Student: The residue that catches my eye on this target is a histidine on a surface helix, with greasy and polar neighbours around it. The target is a DUF1203 domain-containing protein from Pseudomonadota, with this sequence: MSFRITGLNPTSFRHLYGMSDADLSALNVRRYTADRLPGFPDRVELRDAEPGESVLLLNYTHQPEQTPYRSSHAIFVREGAEVQYDEIDTIPDSLGVRLMALRAFDARHDMIATEIVDGTQLKSLIGQFFDIPEAAYLHAHYARRGCYAARIDRTQEG

Tutor: That is His15. Bear in mind that both the structures and the outcomes we discuss are computed predictions, not measurements.

Student: And the binder is a 64-residue miniprotein, which starts as: DEEKEKLIKKVLEKAKKKLSEKEFKEFKEDFLAFMEVVDFDLMKKALGNKVLVVEDGKLKVEEN

Computed backbone of the complex, before any changes:
């Protein structure tokens, strides 16, 4: 069984690109310049920003459904990111180098499974969670700070 | 949320007056996508009494 990992749609953030620091602050957004690698994992392209690249820190609602699991978290988006990550059976490097929390949700958007795993073993855990018949989709979070990283879906083999 | 819908309506009305039909359609798509993901209560608190405007074809913030 194959899986697909997708980054966030850049459409949601495009208005923020190029704003002044004052305008960003008025929208509860902060700009940073990446100063280390790894350290600033972007959610659109699912890669770490390189030192010198600009990133935006904002609160993002990754589980918007009206359940007790409704939740949001601070995320980084690289300023100017336009290429949404979308790959089959592939673990992006930003996930692969980190300790990850994987969460499975059912069709009612209730969390039905969760585990922490080294990113090098994330592919195996994705397979185990998708062996659960009720698992409709998965979320990956960076385990140390708890922030949302990516959505993972089952897909048909090509 | 009634406040969120009112803010969206005002911004889109401003954009419609300032943009071509094609530019407005693109602006609307991007703006609605942004408003779907932003925590409106946090944004409203940070915005205070400032307002969202459309200038030079882009979303900006002004004093009210």
């Amino acid at each position: 069984m194959s899986f697909r990992i997708t980054g966030l749609n850049p459409t949601s953030f495009r208005h923020l690109y190029g704003m002044s620091d004052a305008d960003l602050s008025a929208l509860n957004v902060r700009r940073y310049t990446a100063d280390r690698l790894p350290g600033f994992p972007d959610r659109v392209e699912l890669r770490d920003a390189e030192p010198g690249e600009s990133v935006l820190l904002l609160n993002y609602t990754h589980q918007p459904e009206q359940t007790p699991y409704r939740s949001s978290h601070a995320i980084f988006v690289r300023e100017g990111a336009e290429v949404q990550y979308d790959e089959i059976d592939t673990i992006p490097d930003s996930l692969g180098v980190r300790l990850m929390a994987l969460r499975a949700f059912d069709a009612r958007h209730d969390m039905i499974a969760t585990e922490i795993v080294d990113g090098t073993q994330l592919k195996s855990l994705i397979g185990q969670f998708f062996d659960i018949p009720e698992a409709a989709y998965l979320h990956a979070h960076y385990a140390r700070r708890g922030c949302y990283a990516a959505r993972i879906d089952r897909t048909q083999e090509g | 949320d009634e406040e969120k819908e009112k803010l969206i309506k005002k911004v889109l009305e401003k954009a419609k007056k300032k943009l071509s039909e094609k530019e407005f359609k693109e602006f609307k798509e991007d703006f609605l996508a942004f408003m779907e993901v932003v925590d409106f209560d946090l944004m409203k608190k940070a915005l205070g009494n400032k307002v969202l405007v459309v200038e030079d074809g882009k979303l900006k913030v002004e004093e009210n």

Tutor: In its model, binder helix 2 does much of the work. Phe27, Asp30 and Phe31 meet target His15, and Asp30 also forms a salt bridge with target Arg14. Further along, Phe34 covers target Leu16, and Val37 reaches target Ser12 and Tyr60. Helix 3 adds Met43 against target Leu27, and Ala46 against target Asn28. Strand 2 adds Leu59, against target His15 and Met19, and Val61, against target Asp23 and Ala26.

Student: Start with strand 2. Does combining K58G and L59M compromise recognition of the target?

Tutor: Yes, predicted recognition is badly compromised, so the starting design remains the current lead. Lys58 has no lasting target contact, while Leu59 sits against target His15 and Met19. The mutant has no reliable predicted placement, so its new contacts can't be read. Glycine may loosen the strand, but the pair doesn't show which mutation does the damage.

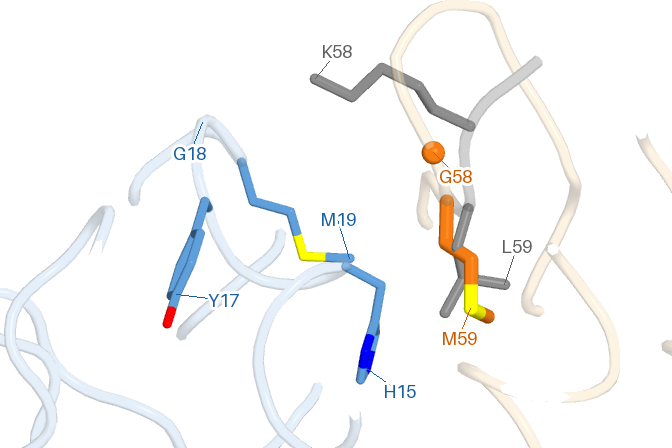
L59M and K58G near target His15, Tyr17, Gly18 and Met19, with the old side chains in gray, the new ones in orange and the target's residues in blue. Dashes in these pictures mark polar contacts in a single prediction; the text follows the consensus of the predictions, so the two can differ.

Student: What would you expect if F27P, in helix 2, and D39H, in the loop after it, were applied together?

Tutor: Expect much weaker binding, by prediction; the lead is unchanged. Phe27 lies on target His15, whereas Asp39 only grazes target Asn59 and Thr61. The model can't settle on a binding arrangement for the mutant. Proline is a poor fit inside a helix and also removes the aromatic ring, so F27P is the likelier culprit, though the pair doesn't prove it.

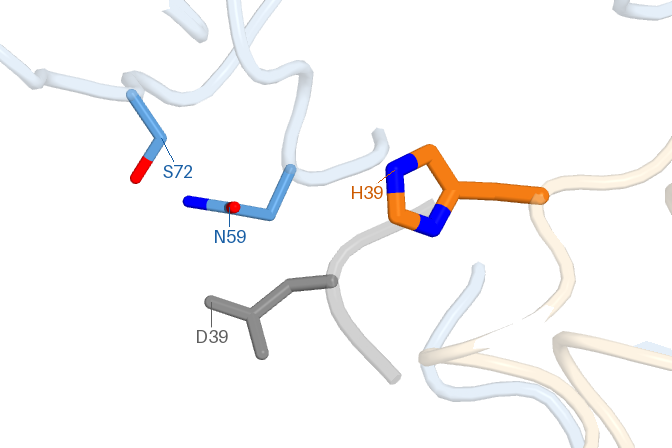
D39H laid onto the earlier design's pose, with target Asn59 and Ser72.

Student: Assume F34Q and V61Y were introduced. Is binding to the target predicted to drop?

Tutor: Yes, it's predicted to drop a long way, and the lead stays put. Phe34 covers target Leu16, and Val61 rests on target Asp23 and Ala26. With both replaced, no dependable complex is predicted. Polar glutamine is probably a poor substitute for phenylalanine beside a leucine, but V61Y could be contributing just as much.

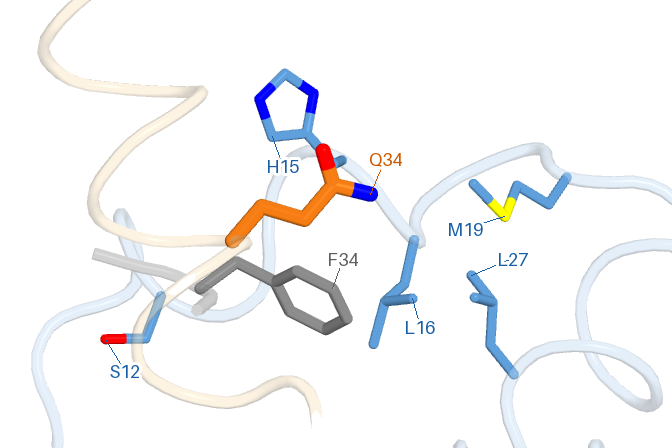
F34Q laid onto the earlier design's pose, with target Ser12, His15, Leu16, Met19 and Leu27.

Student: How do E26K, in helix 2, and A46S, in helix 3, change affinity for the target?

Tutor: Together they probably raise it, so both mutations go into the current lead. The contacts don't really say why. Glu26 has no lasting contact, and Lys26 ends up near target Arg14, a like charge that would not normally help. Residue 46 stays against target Asn28 as either alanine or serine. The gain belongs to the pair.

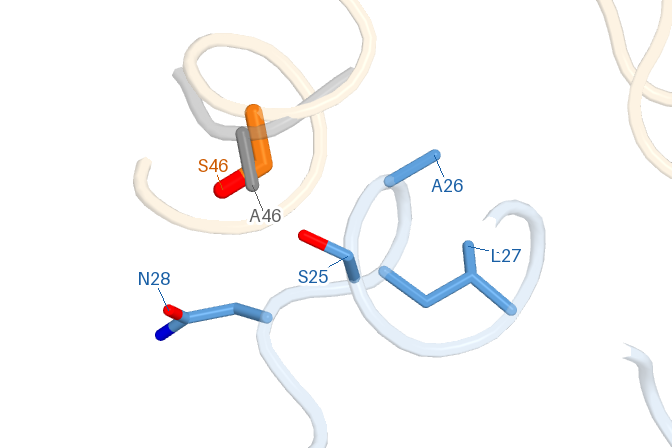
A46S beside target Ser25, Ala26, Leu27 and Asn28.

Student: Now position 26 as glutamine and position 46 as methionine. Are K26Q and S46M likely to be harmful to binding?

Tutor: Yes, likely harmful in the predictions, so Lys26 and Ser46 stay. Gln26 only brushes target Arg14, and Met46 still touches target Asn28, which Leu42 now reaches as well. Yet two backbone hydrogen bonds disappear: Phe27 to target His15, and Leu47 to target Ala26. Methionine's bulk may push helix 3 out of place, though K26Q came along too.

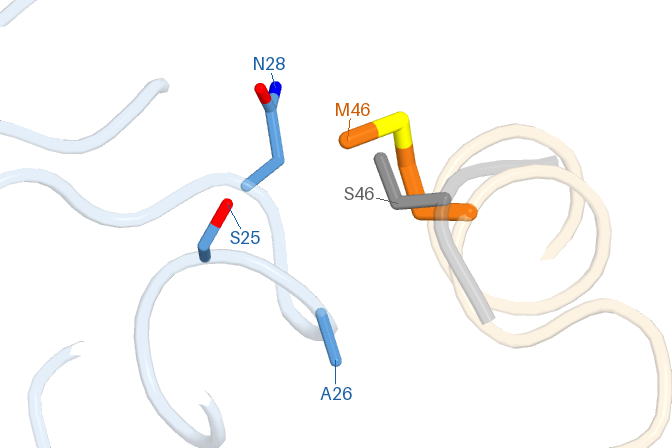
S46M beside target Ser25, Ala26 and Asn28.

Student: Is the mutant with K26E and V61R worth pursuing for binding?

Tutor: No, it's predicted to bind far worse, and the lead stands. K26E swaps a like charge near target Arg14 for an opposite one, which sounds attractive. Val61, though, sits against target Asp23 and Ala26 and makes a backbone hydrogen bond to Asp23. The mutant has no trustworthy modelled interface. A long, charged arginine may not suit valine's compact site, but the two mutations can't be separated.

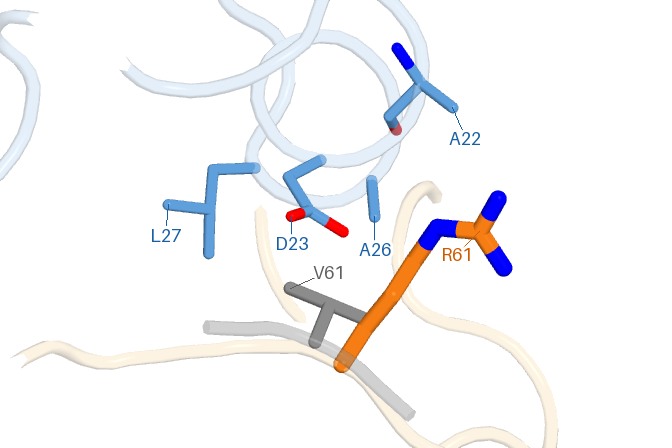
V61R near target Ala22, Asp23, Ala26 and Leu27.

Student: Does pairing F31Y with L47Y compromise recognition of the target?

Tutor: Yes, severely, according to the predictions, and neither mutation is kept. Phe31 lies against target His15 and bonds to it through its backbone. Leu47 is paired with target Ala26, backbone to backbone. The mutant's position on the target can't be predicted with any certainty. Tyrosine is larger and more polar than leucine, which could disturb helix 3, but F31Y might be to blame instead.

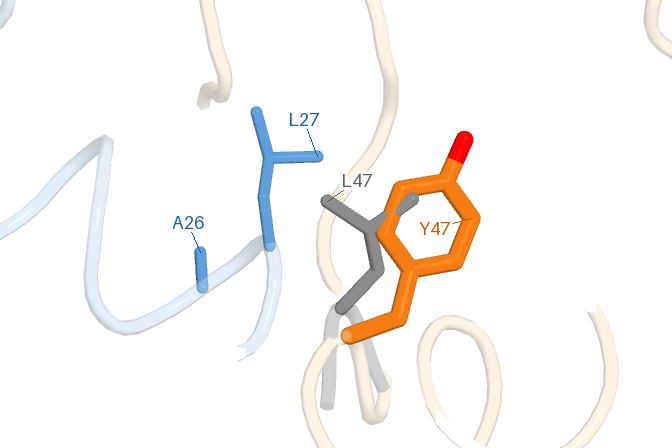
L47Y near target Ala26 and Leu27.

Student: What would you expect if M43Q, in helix 3, and K60E, in strand 2, were applied to the binder?

Tutor: Expect much weaker predicted binding; the lead is unchanged. Met43 covers target Leu27, while Lys60 lies at the edge of target Asp23. No clear bound structure emerges for the mutant. Both mutations look unfavourable: M43Q puts a polar group by a leucine, and K60E puts a negative charge near an aspartate. Their shares remain unknown.

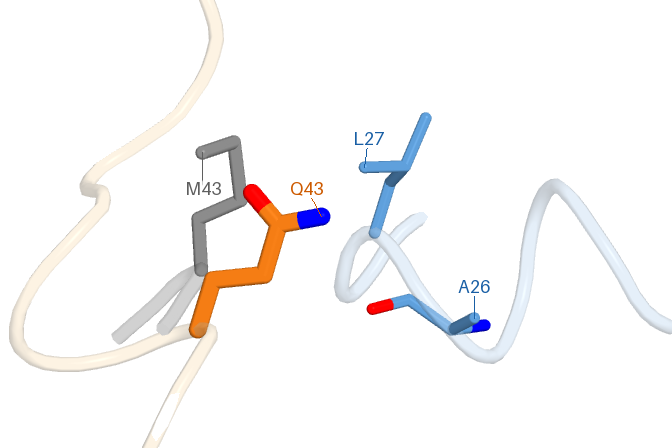
M43Q laid onto the earlier design's pose, with target Ala26 and Leu27.

Student: Assume F27L and L52M, the second in strand 1, were introduced. Is binding to the target predicted to drop?

Tutor: Yes, by a large margin, so Phe27 and Leu52 remain. Here the contacts can be read. Leu27 of the binder has no lasting target contact, so both the packing and the backbone hydrogen bond to target His15 are gone. Asp30 and Phe31 lose their contacts with that histidine too. Met52 gains contact with target Leu27, and Phe34 shifts onto His15, without rescuing the mutant. Leucine has no aromatic ring to offer the histidine, which may be why the cluster comes apart.

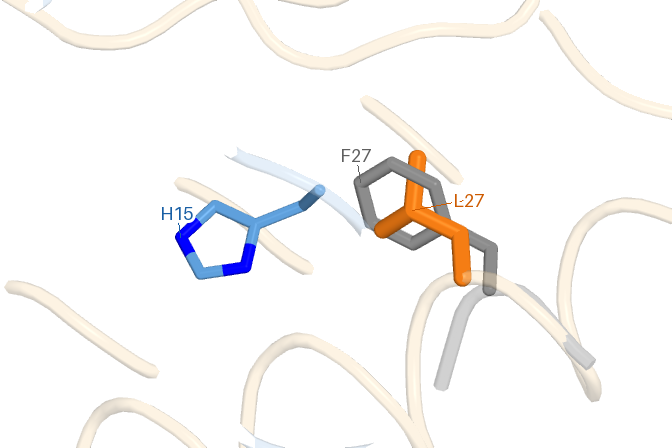
F27L at target His15.

Student: How do A33V, in helix 2, and S46T, in helix 3, change affinity for the target?

Tutor: They probably lower it greatly, and the lead keeps Ala33 and Ser46. Ala33 fits against target Thr11, and Ser46 against target Asn28. The mutant leaves the model without a credible docked arrangement. Each mutation adds bulk at a close contact, so crowding is a reasonable guess, at either site or both.

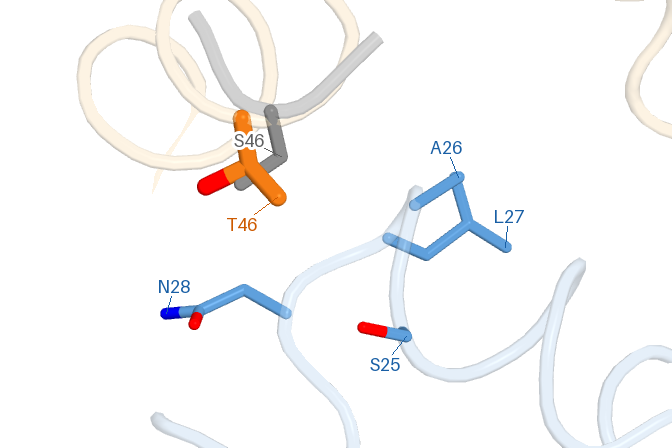
S46T beside target Ser25, Ala26, Leu27 and Asn28.

Student: Are D30E, in helix 2, and K58R, in strand 2, likely to be harmful to binding?

Tutor: No, they're likely beneficial by prediction, and both enter the current lead. Glu30 keeps the salt bridge with target Arg14 and the contact with target His15, and adds target Thr11. Arg58 now makes a side-chain hydrogen bond to the backbone of target Tyr17, where Lys58 had no lasting contact. Glutamate's extra length plausibly helps it reach further, but the gain is shared between the two mutations.

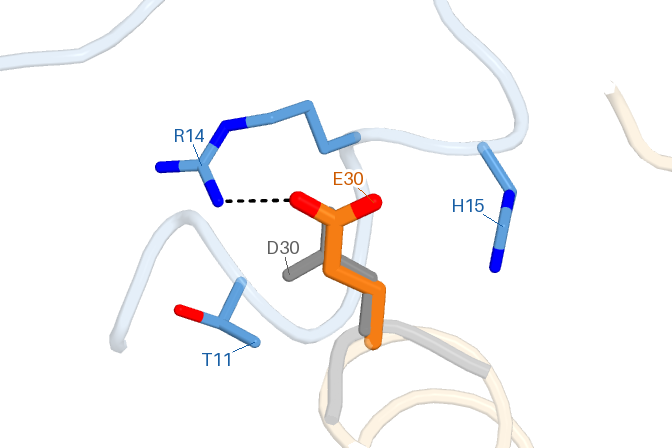
D30E near target Thr11, Arg14 and His15.

Student: Is the mutant with F31D and L59Q worth pursuing for binding?

Tutor: No, it's predicted to bind far worse, so the lead holds. Phe31 and Leu59 both rest on target His15, and Leu59 also touches target Met19. With both changed, the binder has no well-defined predicted seat. Replacing two nonpolar side chains with polar ones probably strips away much of the cover over this patch, though neither mutation is tested alone.

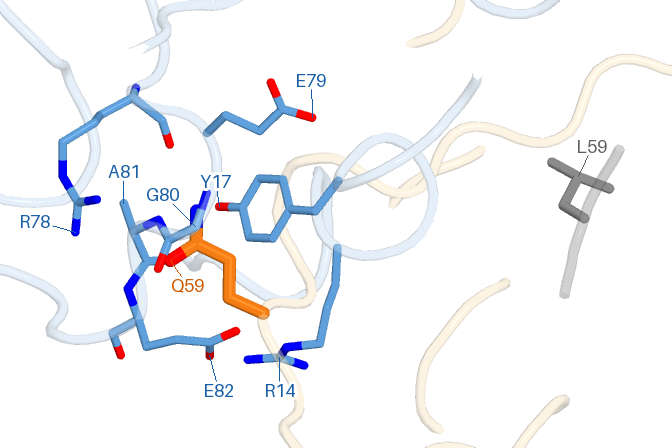
L59Q laid onto the earlier design's pose, with target Arg14, Tyr17, Arg78, Glu79, Gly80, Ala81 and Glu82.

Student: Does combining M43I with E63K, in the loop after strand 2, compromise recognition of the target?

Tutor: No, recognition is predicted to improve, and the current lead takes on both. Ile43 still covers target Leu27, so the nonpolar match is kept. Residue 63 has no lasting contact before or after. Nearby, Ser46 trades hydrogen bonds to the backbones of target Ser25, Ala26 and Asn28 for one to Asn28's side chain, plus packing against Ala26. None of this clearly explains the gain.

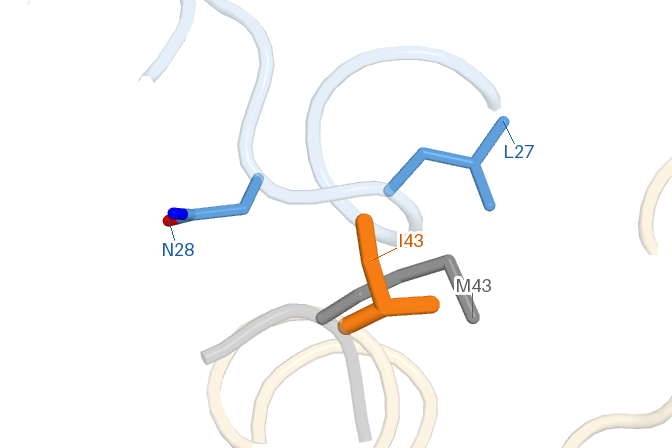
M43I beside target Leu27 and Asn28.

Student: What would you expect if L7F, in helix 1, and K25E, in helix 2, were applied?

Tutor: Expect roughly unchanged binding in the predictions, so the lead stays as it is. Neither position has a lasting target contact, before or after. Ser46 returns to its hydrogen bonds with the backbones of target Ser25, Ala26 and Asn28, giving up the Asn28 side-chain bond and the Ala26 packing. That suggests the two arrangements are about equally good.

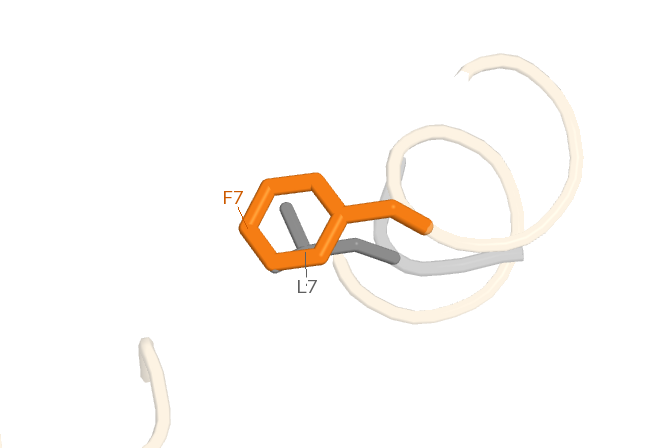
L7F, with no target residue close enough to be drawn.

Student: Assume K50R, in a loop, and L59S, in strand 2, were introduced. Is binding to the target predicted to drop?

Tutor: Yes, it's predicted to drop, and the lead keeps Lys50 and Leu59. Residue 50 only skims target Ala26 either way. Ser59 forms a hydrogen bond with target His15 but loses leucine's packing there and on target Met19. Glu30 also loses its contacts with target Thr11 and His15, and Phe27 its backbone bond to His15. New contacts from Phe34, Leu52 and Arg58 don't make up for it. Serine is probably too small and polar to replace leucine here.

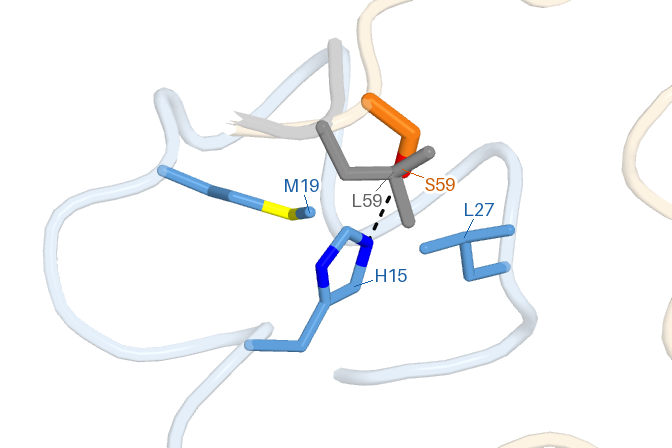
L59S near target His15, Met19 and Leu27.

Student: How do K9E, in helix 1, and V53G, in strand 1, change affinity for the target?

Tutor: They probably leave it unchanged, and the lead isn't altered. Both positions lack lasting target contacts. Elsewhere, Lys60 gains a salt bridge with target Asp23, while Ser46 loses its hydrogen bond to Asn28 and Val61 its backbone bond to Asp23. Those gains and losses may roughly cancel.

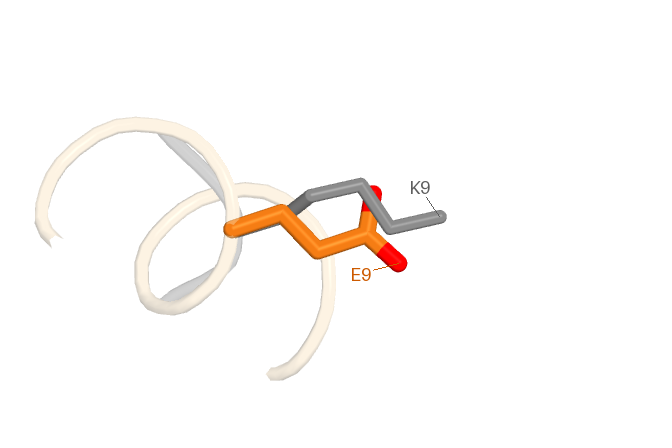
K9E, with no target residue close enough to be drawn.

Student: Are K25E and V53G together likely to be harmful to binding?

Tutor: No, likely neutral by prediction; the lead is again unchanged. Both residues are away from the interface. The Lys60 salt bridge with target Asp23 appears here too, and Ser46 again loses its hydrogen bond to Asn28. The extra salt bridge brings no visible overall benefit.

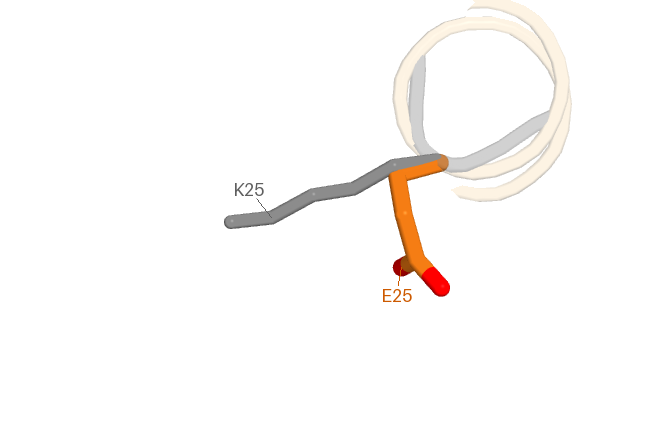
K25E, with no target residue close enough to be drawn.

Student: Is the mutant with S46A and R58K worth pursuing for binding?

Tutor: Not for binding; it's predicted to be about unchanged, so the lead keeps Ser46 and Arg58. Ala46 still touches target Ala26 and Asn28 but can't make serine's side-chain hydrogen bond. Lys58 loses arginine's bond to the backbone of target Tyr17. Neither polar contact seems decisive, at least when both go together.

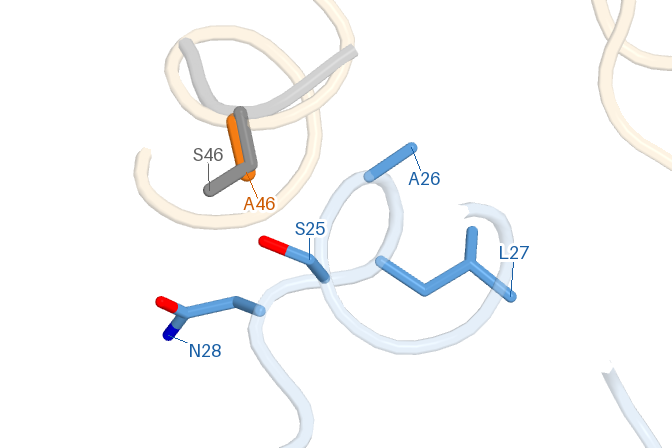
S46A beside target Ser25, Ala26, Leu27 and Asn28.

Student: So which design ends up on top?

Tutor: The lead carrying E26K, D30E, M43I, A46S, K58R and E63K, which is predicted to be far better than the start: DEEKEKLIKKVLEKAKKKLSEKEFKKFKEEFLAFMEVVDFDLIKKSLGNKVLVVEDGRLKVEKN

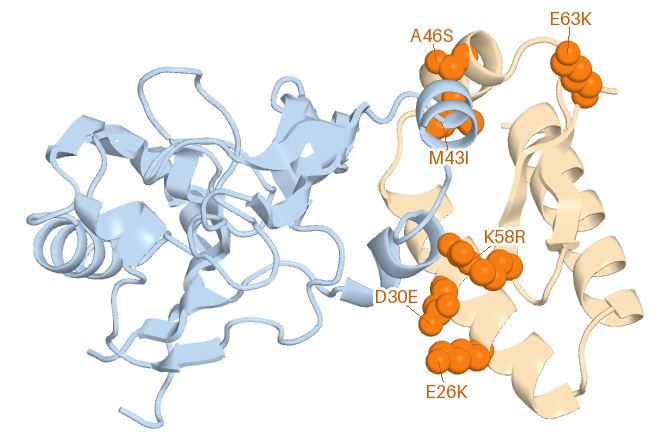
The whole final complex, with the target in pale blue, the binder in pale orange, and the side chains that differ from the start as orange spheres.

Student: What does this target want from a binder, then?

Tutor: The predictions favor a nonpolar, largely aromatic face on helix 2. Keep phenylalanine at 27, over target His15: both replacements fare far worse, and the leucine one visibly loses the histidine. Phenylalanine at 31 and 34 also looks best kept, though every alternative there came with a second mutation. Glutamate at 30 suits target Arg14, and alanine at 33 fits close to target Thr11 and Ser12.

On helix 3, choose a nonpolar residue at 43 for target Leu27; isoleucine and methionine both make that contact. Keep 46 small, since alanine and serine come out about level, while the mutants with methionine or threonine do worse. Leucine at 47 is the safer choice. On strand 2, keep leucine at 59 and valine at 61. Arginine at 58 adds a hydrogen bond, but its value is unproven.

Avoid proline in helix 2, polar replacements at the nonpolar contacts, and added bulk where helix 3 runs close to the target. Lysine at 26 belongs to a favorable pair, but its own effect is unclear. Positions 7, 9, 25 and 53, away from the interface, appear tolerant of the changes tried. Most mutations came in pairs, so treat these as leanings to test one at a time.